# Fitting a nanobody to a bacterial excisionase

A small hydrophobic patch bordered by charged side chains poses two problems at once. A binder must cover the nonpolar surface closely enough to exclude water, while giving the neighboring charges and backbone groups suitable partners. Here the patch belongs to a bacterial excisionase, and the binder is a 118-residue nanobody. All structures and outcomes described are computed, and none has been measured experimentally.

Target sequence: MTITYVKLGWVKAKIIEQHKGFTDDALNRMRQTGKIVEGVHWKKVRGVVVYNYEKLDEYFDNDGIAA

Starting nanobody: QVQLQESGGGLVQAGGSLRLSCAASGSLSNINIMGWYRQAPGKEREFVAAIERNGSTYYADSVKGRFTISRDNAKNTVYLQMNSLKPEDTAVYYCAVFDLGAGPRLYWGQGTQVTVSS

In silico complex, binder last:
């Protein structure tokens, strides 16, 4: 299978859920407990929460450091 | 234990500049991201700027072009150069560090007051 690599950038929770399987509730808990970083992994744009798709991939690849 | 000490805040006239510093000390293992957040009275804390160990930078739209974040990895210190300051920039500025090696830990400084008068 040939995969074309395109940056998705800042996306709403629905895109994260569709591509990575994390629910909006799980993402919300990660934000509220500080596990993902405001400004880097997520931000608010006009009151709407968006996530950096590529940075979330990086975060999950590094979760083995988190105890 | 990680301790953060902010410095460089103060009172400045609109159009002026300030340079904030935050030194991280204590039992540090792997600080990946350092950043600055601010909170004005009666408002929610908001993101200002962040910098990764590899030098990648992130800025809130409201400060792009005026603020510059940098870090000294050897000293575990992050800096925020704030130019062309506006009264809207008045807030308590908090340093934050994210230490992946100690678990997913977010550490906050005590804050430093920045006041911009017209």
């Amino acid at each position: 299978m040939t995969i074309t690599y395109v940056k998705l950038g800042w996306v709403k929770a629905k895109i994260i859920e569709q591509h990575k399987g994390f629910t909006d509730d799980a993402l919300n808990r990660m934000r509220q407990t500080g596990k993902i970083v405001e400004g880097v992994h997520w931000k608010k744009v006009r009151g709407v929460v968006v996530y950096n798709y590529e940075k979330l991939d990086e975060y999950f690849d590094n979760d083995g450091i988190a105890a | 234990q990680v301790q953060l000490q902010e410095s460089g805040g103060g009172l400045v006239q609109a159009g002026g500049s300030l340079r904030l510093s935050c030194a991280a000390s204590g039992s540090l293992s792997n600080i990946n991201i350092m950043g600055w957040y601010r909170q004005a009275p009666g408002k929610e804390r908001e993101f200002v700027a962040a910098i990764e160990r590899n030098g990648s930078t992130y800025y809130a739209d409201s400060v792009k072009g005026r603020f510059t974040i940098s870090r000294d990895n050897a000293k575990n210190t992050v800096y925020l150069q704030m130019n062309s300051l506006k009264p809207e920039d008045t807030a308590v500025y908090y340093c934050a560090v994210f230490d992946l090696g100690a678990g997913p830990r977010l550490y906050w400084g005590q804050g430093t007051q920045v006041t911009v008068s017209s």

Residues are numbered sequentially along each chain, without an antibody numbering scheme. Mutations are always in the nanobody.

In the starting model, nanobody residues I33, Y58 and F98 cover target V37 and V40. Framework residues Y37 and F47 meet target E38, with F47 also touching G39. Nanobody E44, R45 and E52 form salt bridges with target K44, E38 and K55, respectively. Each step modifies the best design so far, called the current lead, and is judged against it.

## Step 1: E52T

E52, in CDR2, pairs with target K55 but also lies near the like charge of target E58. Replacing it with threonine is predicted to destabilize the complex greatly, and the starting design remains the lead.

The variant has no reliably modelled binding position. Threonine removes both attraction and repulsion, so the result suggests that the salt bridge is worth more than the nearby E58 costs.

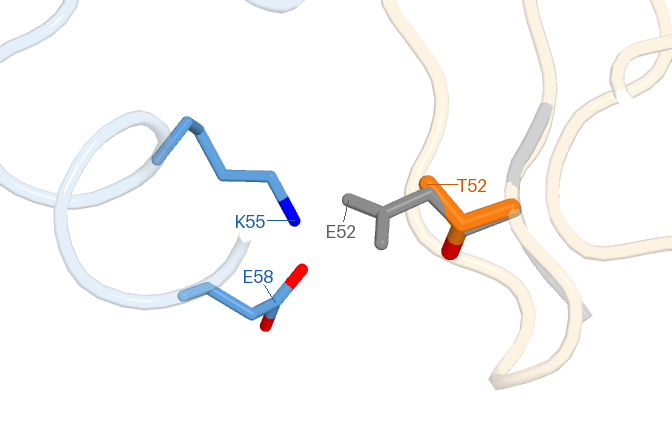
E52T overlaid on the earlier design's pose near target K55 and E58, with the old side chain gray, the new one orange and target residues blue. The close-ups each come from a single predicted structure, whose polar contacts are dashed; only those that persist from model to model count as bonds in the text.

## Step 2: F98I

F98, in CDR3, rests against target V37. With isoleucine in its place, predicted affinity decreases, and the lead is unchanged.

The model cannot place this variant with confidence. Both side chains are hydrophobic, so shape probably matters: a short, branched residue may not cover the valine as a flat ring does.

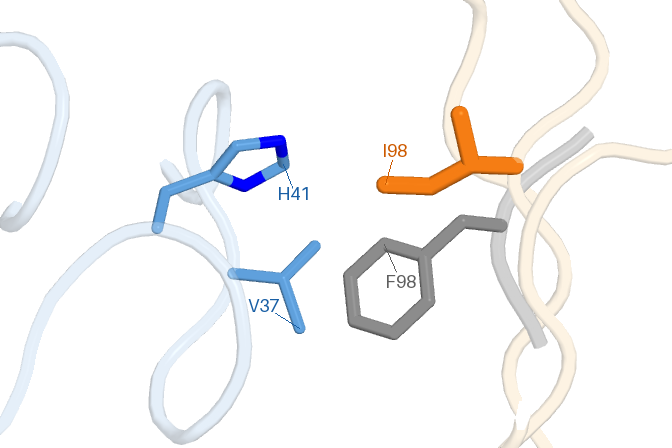
F98I with target V37 and H41.

## Step 3: E52L/G103T

Leucine replaces E52, the partner of target K55, and threonine replaces CDR3 residue G103, which has no consistent target contact. The pair is computed to be unfavorable and is set aside.

No dependable pose emerges. Losing the salt bridge would fit step 1, although threonine could also restrict a loop that glycine leaves flexible.

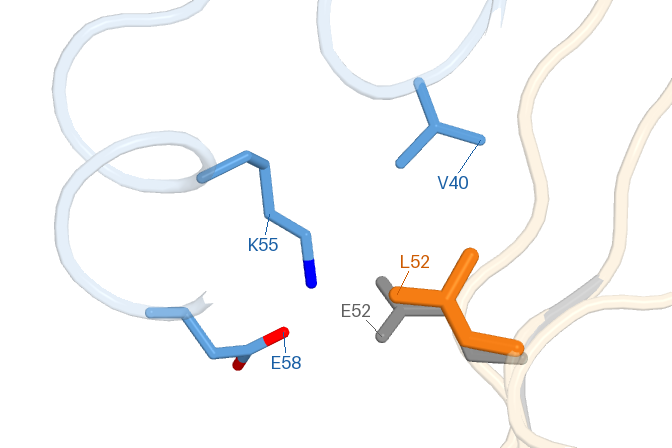
E52L overlaid on the earlier design's pose, with target V40, K55 and E58.

## Step 4: Y58H/P104S

Y58, in CDR2, lies against target V40, while P104, in CDR3, makes no steady contact. Together, the mutations are predicted to stabilize the complex, and this variant becomes the current lead.

H58 keeps the V40 contact, S104 grazes target K35, Y59 and G64, and nanobody L106 now meets target G34. Removing proline may let CDR3 settle closer to the surface, but this step cannot apportion the benefit between the mutations.

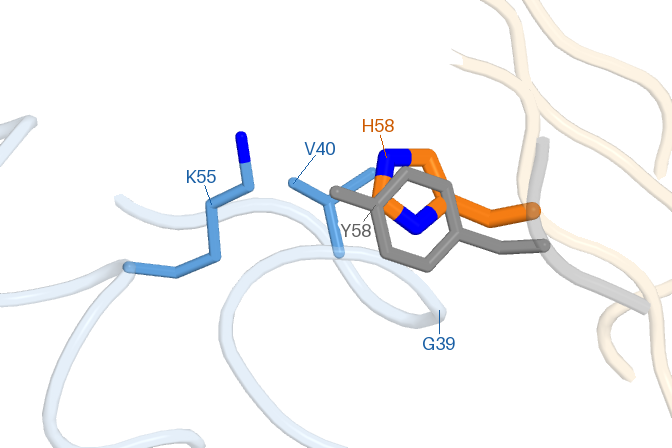
Y58H with target G39, V40 and K55.

## Step 5: F98A/L106V

In the current lead, F98 touches target K35, V37 and Y59, and L106 touches target G34. Shrinking both CDR3 side chains lowers predicted affinity, so neither change is kept.

The variant's placement is uncertain. Alanine removes nearly all of the surface that F98 offers, a plausible cause, though valine may contribute.

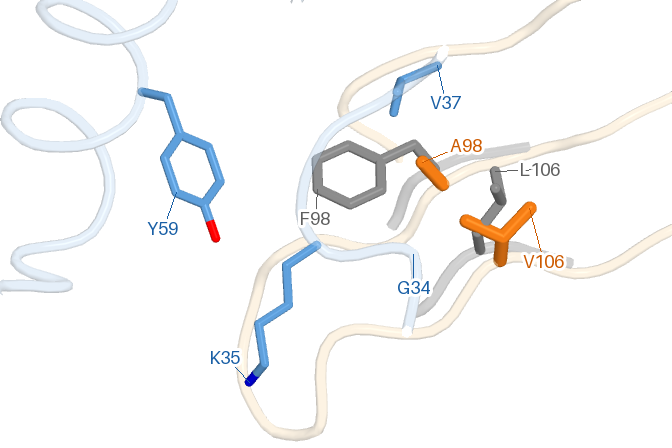
F98A/L106V with target G34, K35, V37 and Y59.

## Step 6: H58N/F98W

Asparagine replaces the H58 ring beside target V40, and tryptophan enlarges the F98 ring beside target K35, V37 and Y59. The combination is computed to be unfavorable, and the lead stands.

The model finds no convincing arrangement. Tryptophan may be too bulky, asparagine may cover V40 poorly, or both.

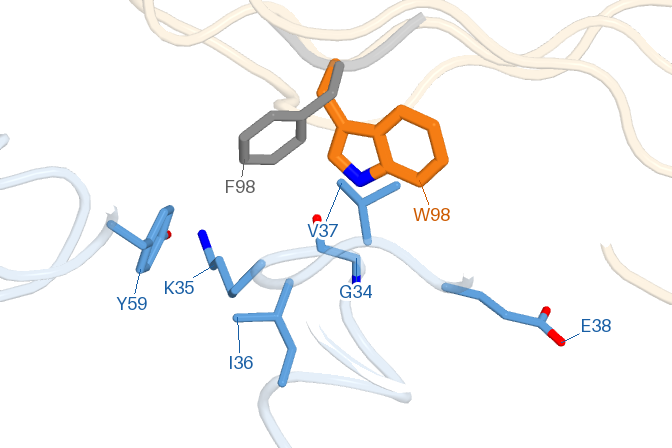
F98W overlaid on the earlier design's pose, with target G34, K35, I36, V37, E38 and Y59.

## Step 7: F98P/G103F

Proline takes the place of F98 over target K35, V37 and Y59, while phenylalanine replaces G103, which has no regular partner. Predicted affinity falls sharply, and the variant is discarded.

No trustworthy pose is available to show why. Proline removes the aromatic ring and a backbone NH, and replacing glycine narrows the available backbone angles, so CDR3 may be distorted.

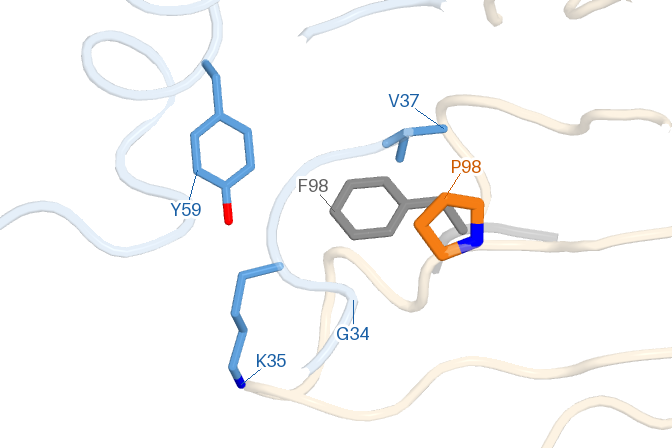
F98P overlaid on the earlier design's pose, with target G34, K35, V37 and Y59.

## Step 8: E52K/S104N

This step reverses the charge of E52, next to target K55 and E58, and changes S104, which lightly brushes target K35, Y59 and G64. It is predicted to destabilize the complex severely and is not carried forward.

The binding geometry is unresolved. Lysine could in principle pair with E58, but it would also repel K55. That repulsion is a likely liability, although the effect of asparagine is not isolated.

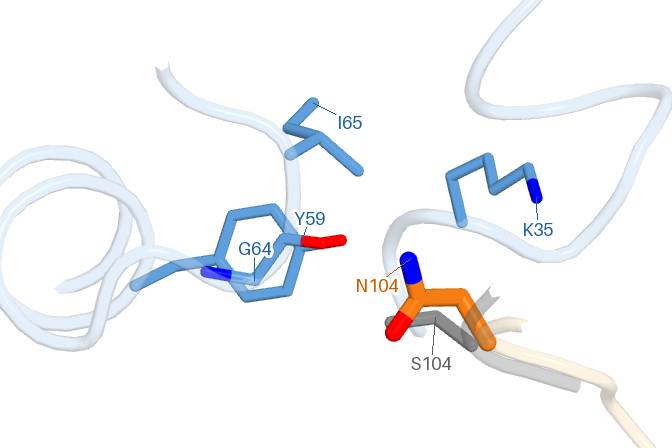
S104N overlaid on the earlier design's pose, with target K35, Y59, G64 and I65.

## Step 9: G103S/S104R

G103 has no steady partner, and S104 only skims target K35, Y59 and G64. With serine and arginine at these positions, predicted affinity is essentially unchanged, and the current lead is retained.

S103 forms a backbone hydrogen bond with target K35. R104 lies against target Y59 and D63, hydrogen bonding to the first and forming a salt bridge with the second. Meanwhile, nanobody E44 loses its bridge to target K44. That loss, or the cost of desolvating and ordering arginine, may cancel the gains.

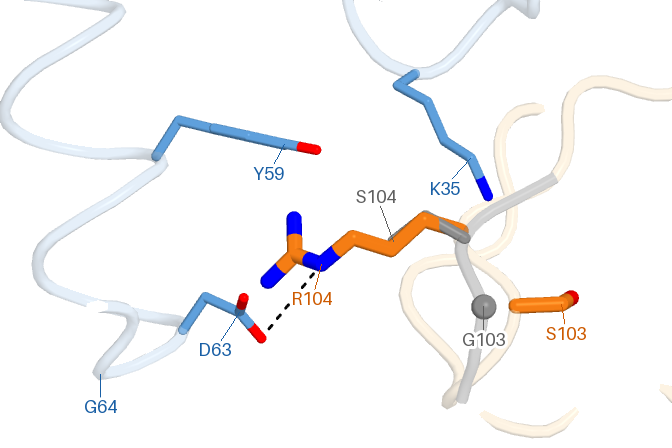
G103S/S104R with target K35, Y59, D63 and G64.

## Step 10: H58Q

H58, which rests on target V40, becomes glutamine. The mutation is computed to be unfavorable, so histidine stays.

Q58 makes only a glancing contact with target G39, and the bridge from nanobody E44 to target K44 disappears. Histidine and tyrosine both reach V40, which suggests that a ring covers this valine better than a flexible amide.

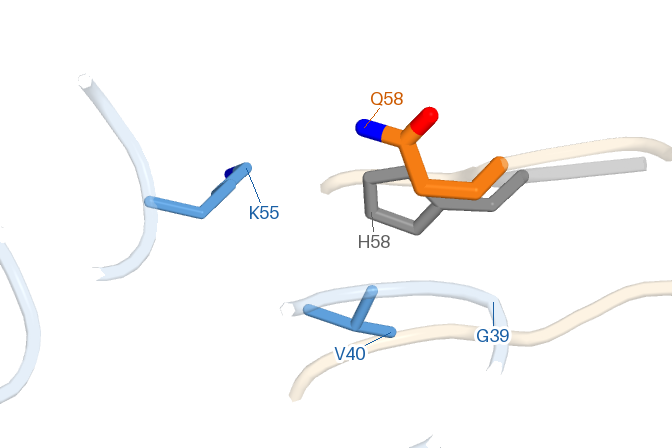
H58Q with target G39, V40 and K55.

## Step 11: L106P

L106, late in CDR3, lies against target G34. Proline here is predicted to stabilize the complex, and the variant becomes the current lead.

P106 keeps the G34 contact. Nanobody L100 gains contact with target Y59, while F98 loses target K35. A compact ring can approach a glycine closely, and proline's restricted backbone may help hold the loop in a suitable shape.

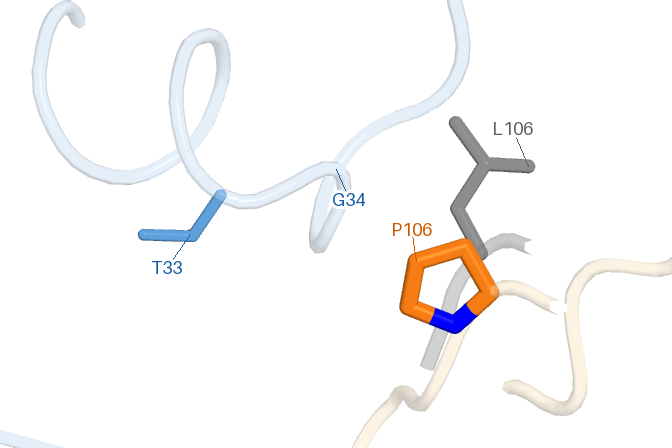
L106P with target T33 and G34.

## Step 12: I31Y

I31, in CDR1, touches target N62. With tyrosine at this position, predicted affinity increases, and the mutation joins the lead.

Y31 contacts both N62 and Y59 on the target's helix, and nanobody L100 now reaches target V37. The longer side chain probably helps by covering surface beyond the reach of isoleucine.

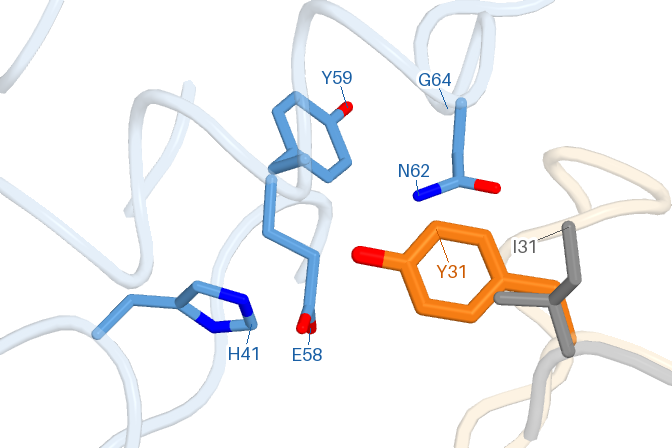
I31Y with target H41, E58, Y59, N62 and G64.

## Step 13: I33D

I33, in CDR1, spans target V37 and V40. Substituting aspartate is computed to be strongly unfavorable, and isoleucine is retained.

D33 has only marginal contact with target V37, V40 and H41. Nanobody Y37 loses its hydrogen bond to the target E38 backbone, and L100 leaves target V37. New contacts from nanobody E52 to target V40, and from H58 to target G39, including a backbone hydrogen bond, do not compensate. A carboxylate is probably costly to desolvate against the valines.

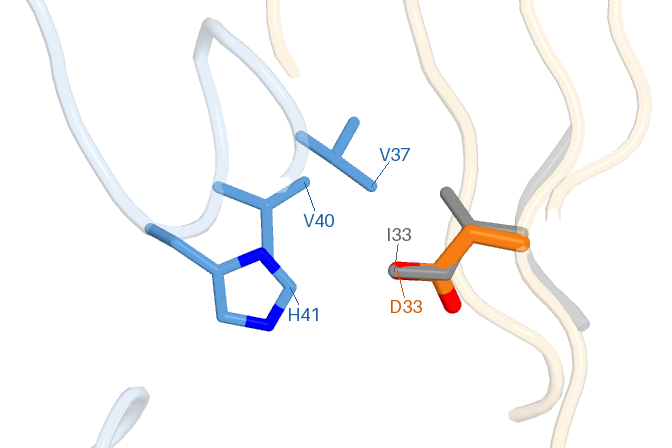
I33D with target V37, V40 and H41.

## Step 14: Y31I/H58Y

Y31 contacts target Y59 and N62, and H58 contacts target V40. Returning both to their starting identities causes a large drop in predicted affinity, and the lead is unchanged.

Y58 still touches V40, but I31 has no lasting contact. Nanobody L100 shifts from target V37 to H41, and G103 loses a backbone hydrogen bond that it makes to target K35 in the lead. The loss at position 31 agrees with step 12, while the share due to position 58 is unknown.

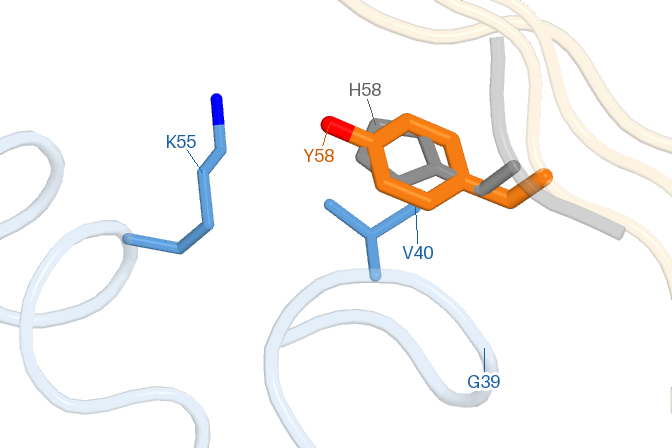
H58Y with target G39, V40 and K55.

## Step 15: L100Y

L100, in CDR3, sits against target V37 and Y59. Tyrosine here is predicted to destabilize the complex substantially and is rejected.

Y100 touches target H41 and Y59 but not V37, and nanobody Y31 loses its own contact with Y59. The two nanobody tyrosines may compete for the same space.

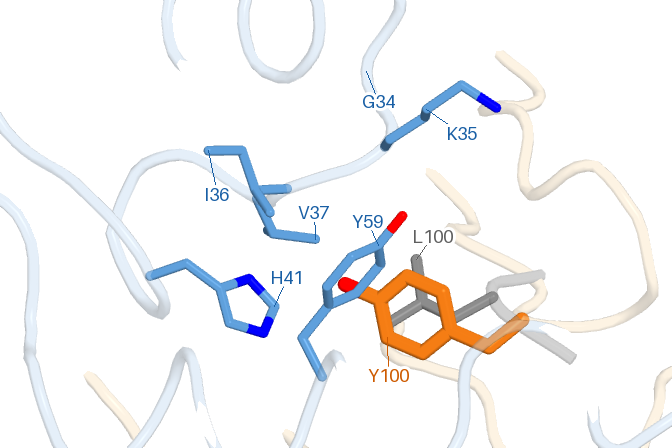
L100Y with target G34, K35, I36, V37, H41 and Y59.

## Step 16: Y31Q/L100S

Y31 lies against target Y59 and N62, and L100 against target V37 and Y59. Replacing both with smaller polar residues is computed to be favorable, and the variant becomes the lead.

Q31 and S100 each touch target I65 and hydrogen bond to its backbone, and S100 also meets G64. Nanobody I33 gains I65 and N30 gains target A67, while G103 gives up its bond to target K35. The smaller side chains appear to make room for the target's C-terminal tail and satisfy its backbone. Neither mutation is tested alone, so the credit belongs to the pair.

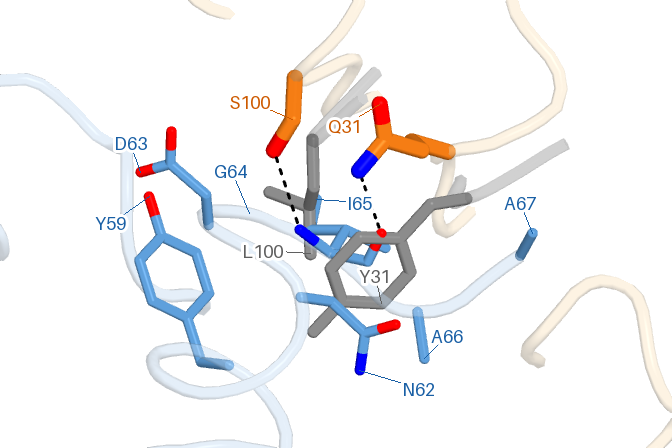
Y31Q/L100S with target Y59, N62, D63, G64, I65, A66 and A67.

## The resulting design

The best design is the product of step 16, carrying I31Q/Y58H/L100S/P104S/L106P relative to the start. Its interface is modelled with confidence, and its predicted binding is far better than that of the starting nanobody.

Final nanobody: QVQLQESGGGLVQAGGSLRLSCAASGSLSNQNIMGWYRQAPGKEREFVAAIERNGSTHYADSVKGRFTISRDNAKNTVYLQMNSLKPEDTAVYYCAVFDSGAGSRPYWGQGTQVTVSS

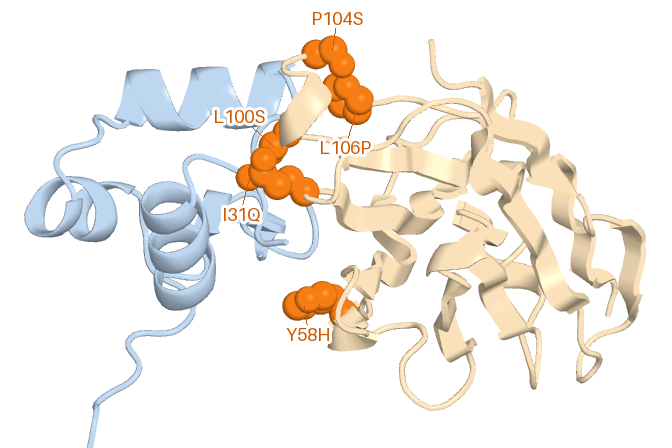
The final complex, with the target pale blue, the nanobody pale orange and side chains that differ from the start as orange spheres.

## What this target asks of a binder

The predictions favor nonpolar cover for target V37 and V40, supplied by nanobody I33 and F98, with a ring such as histidine at position 58. They favor glutamate at position 52 to pair with target K55, despite the nearby E58. Framework Y37 and F47 remain against target E38 and G39, although neither is varied here.

Around this core, the models favor proline at position 106 against target G34, and glutamine at 31 together with serine at 100 to hydrogen bond to the target I65 backbone. Adding polar contacts through positions 103 and 104 brings no net predicted gain.

The predictions argue against aspartate at position 33, a flexible amide at 58, and tyrosine at 100 alongside Y31. Every variant that replaces E52 or F98 also fares worse, so both residues are best kept.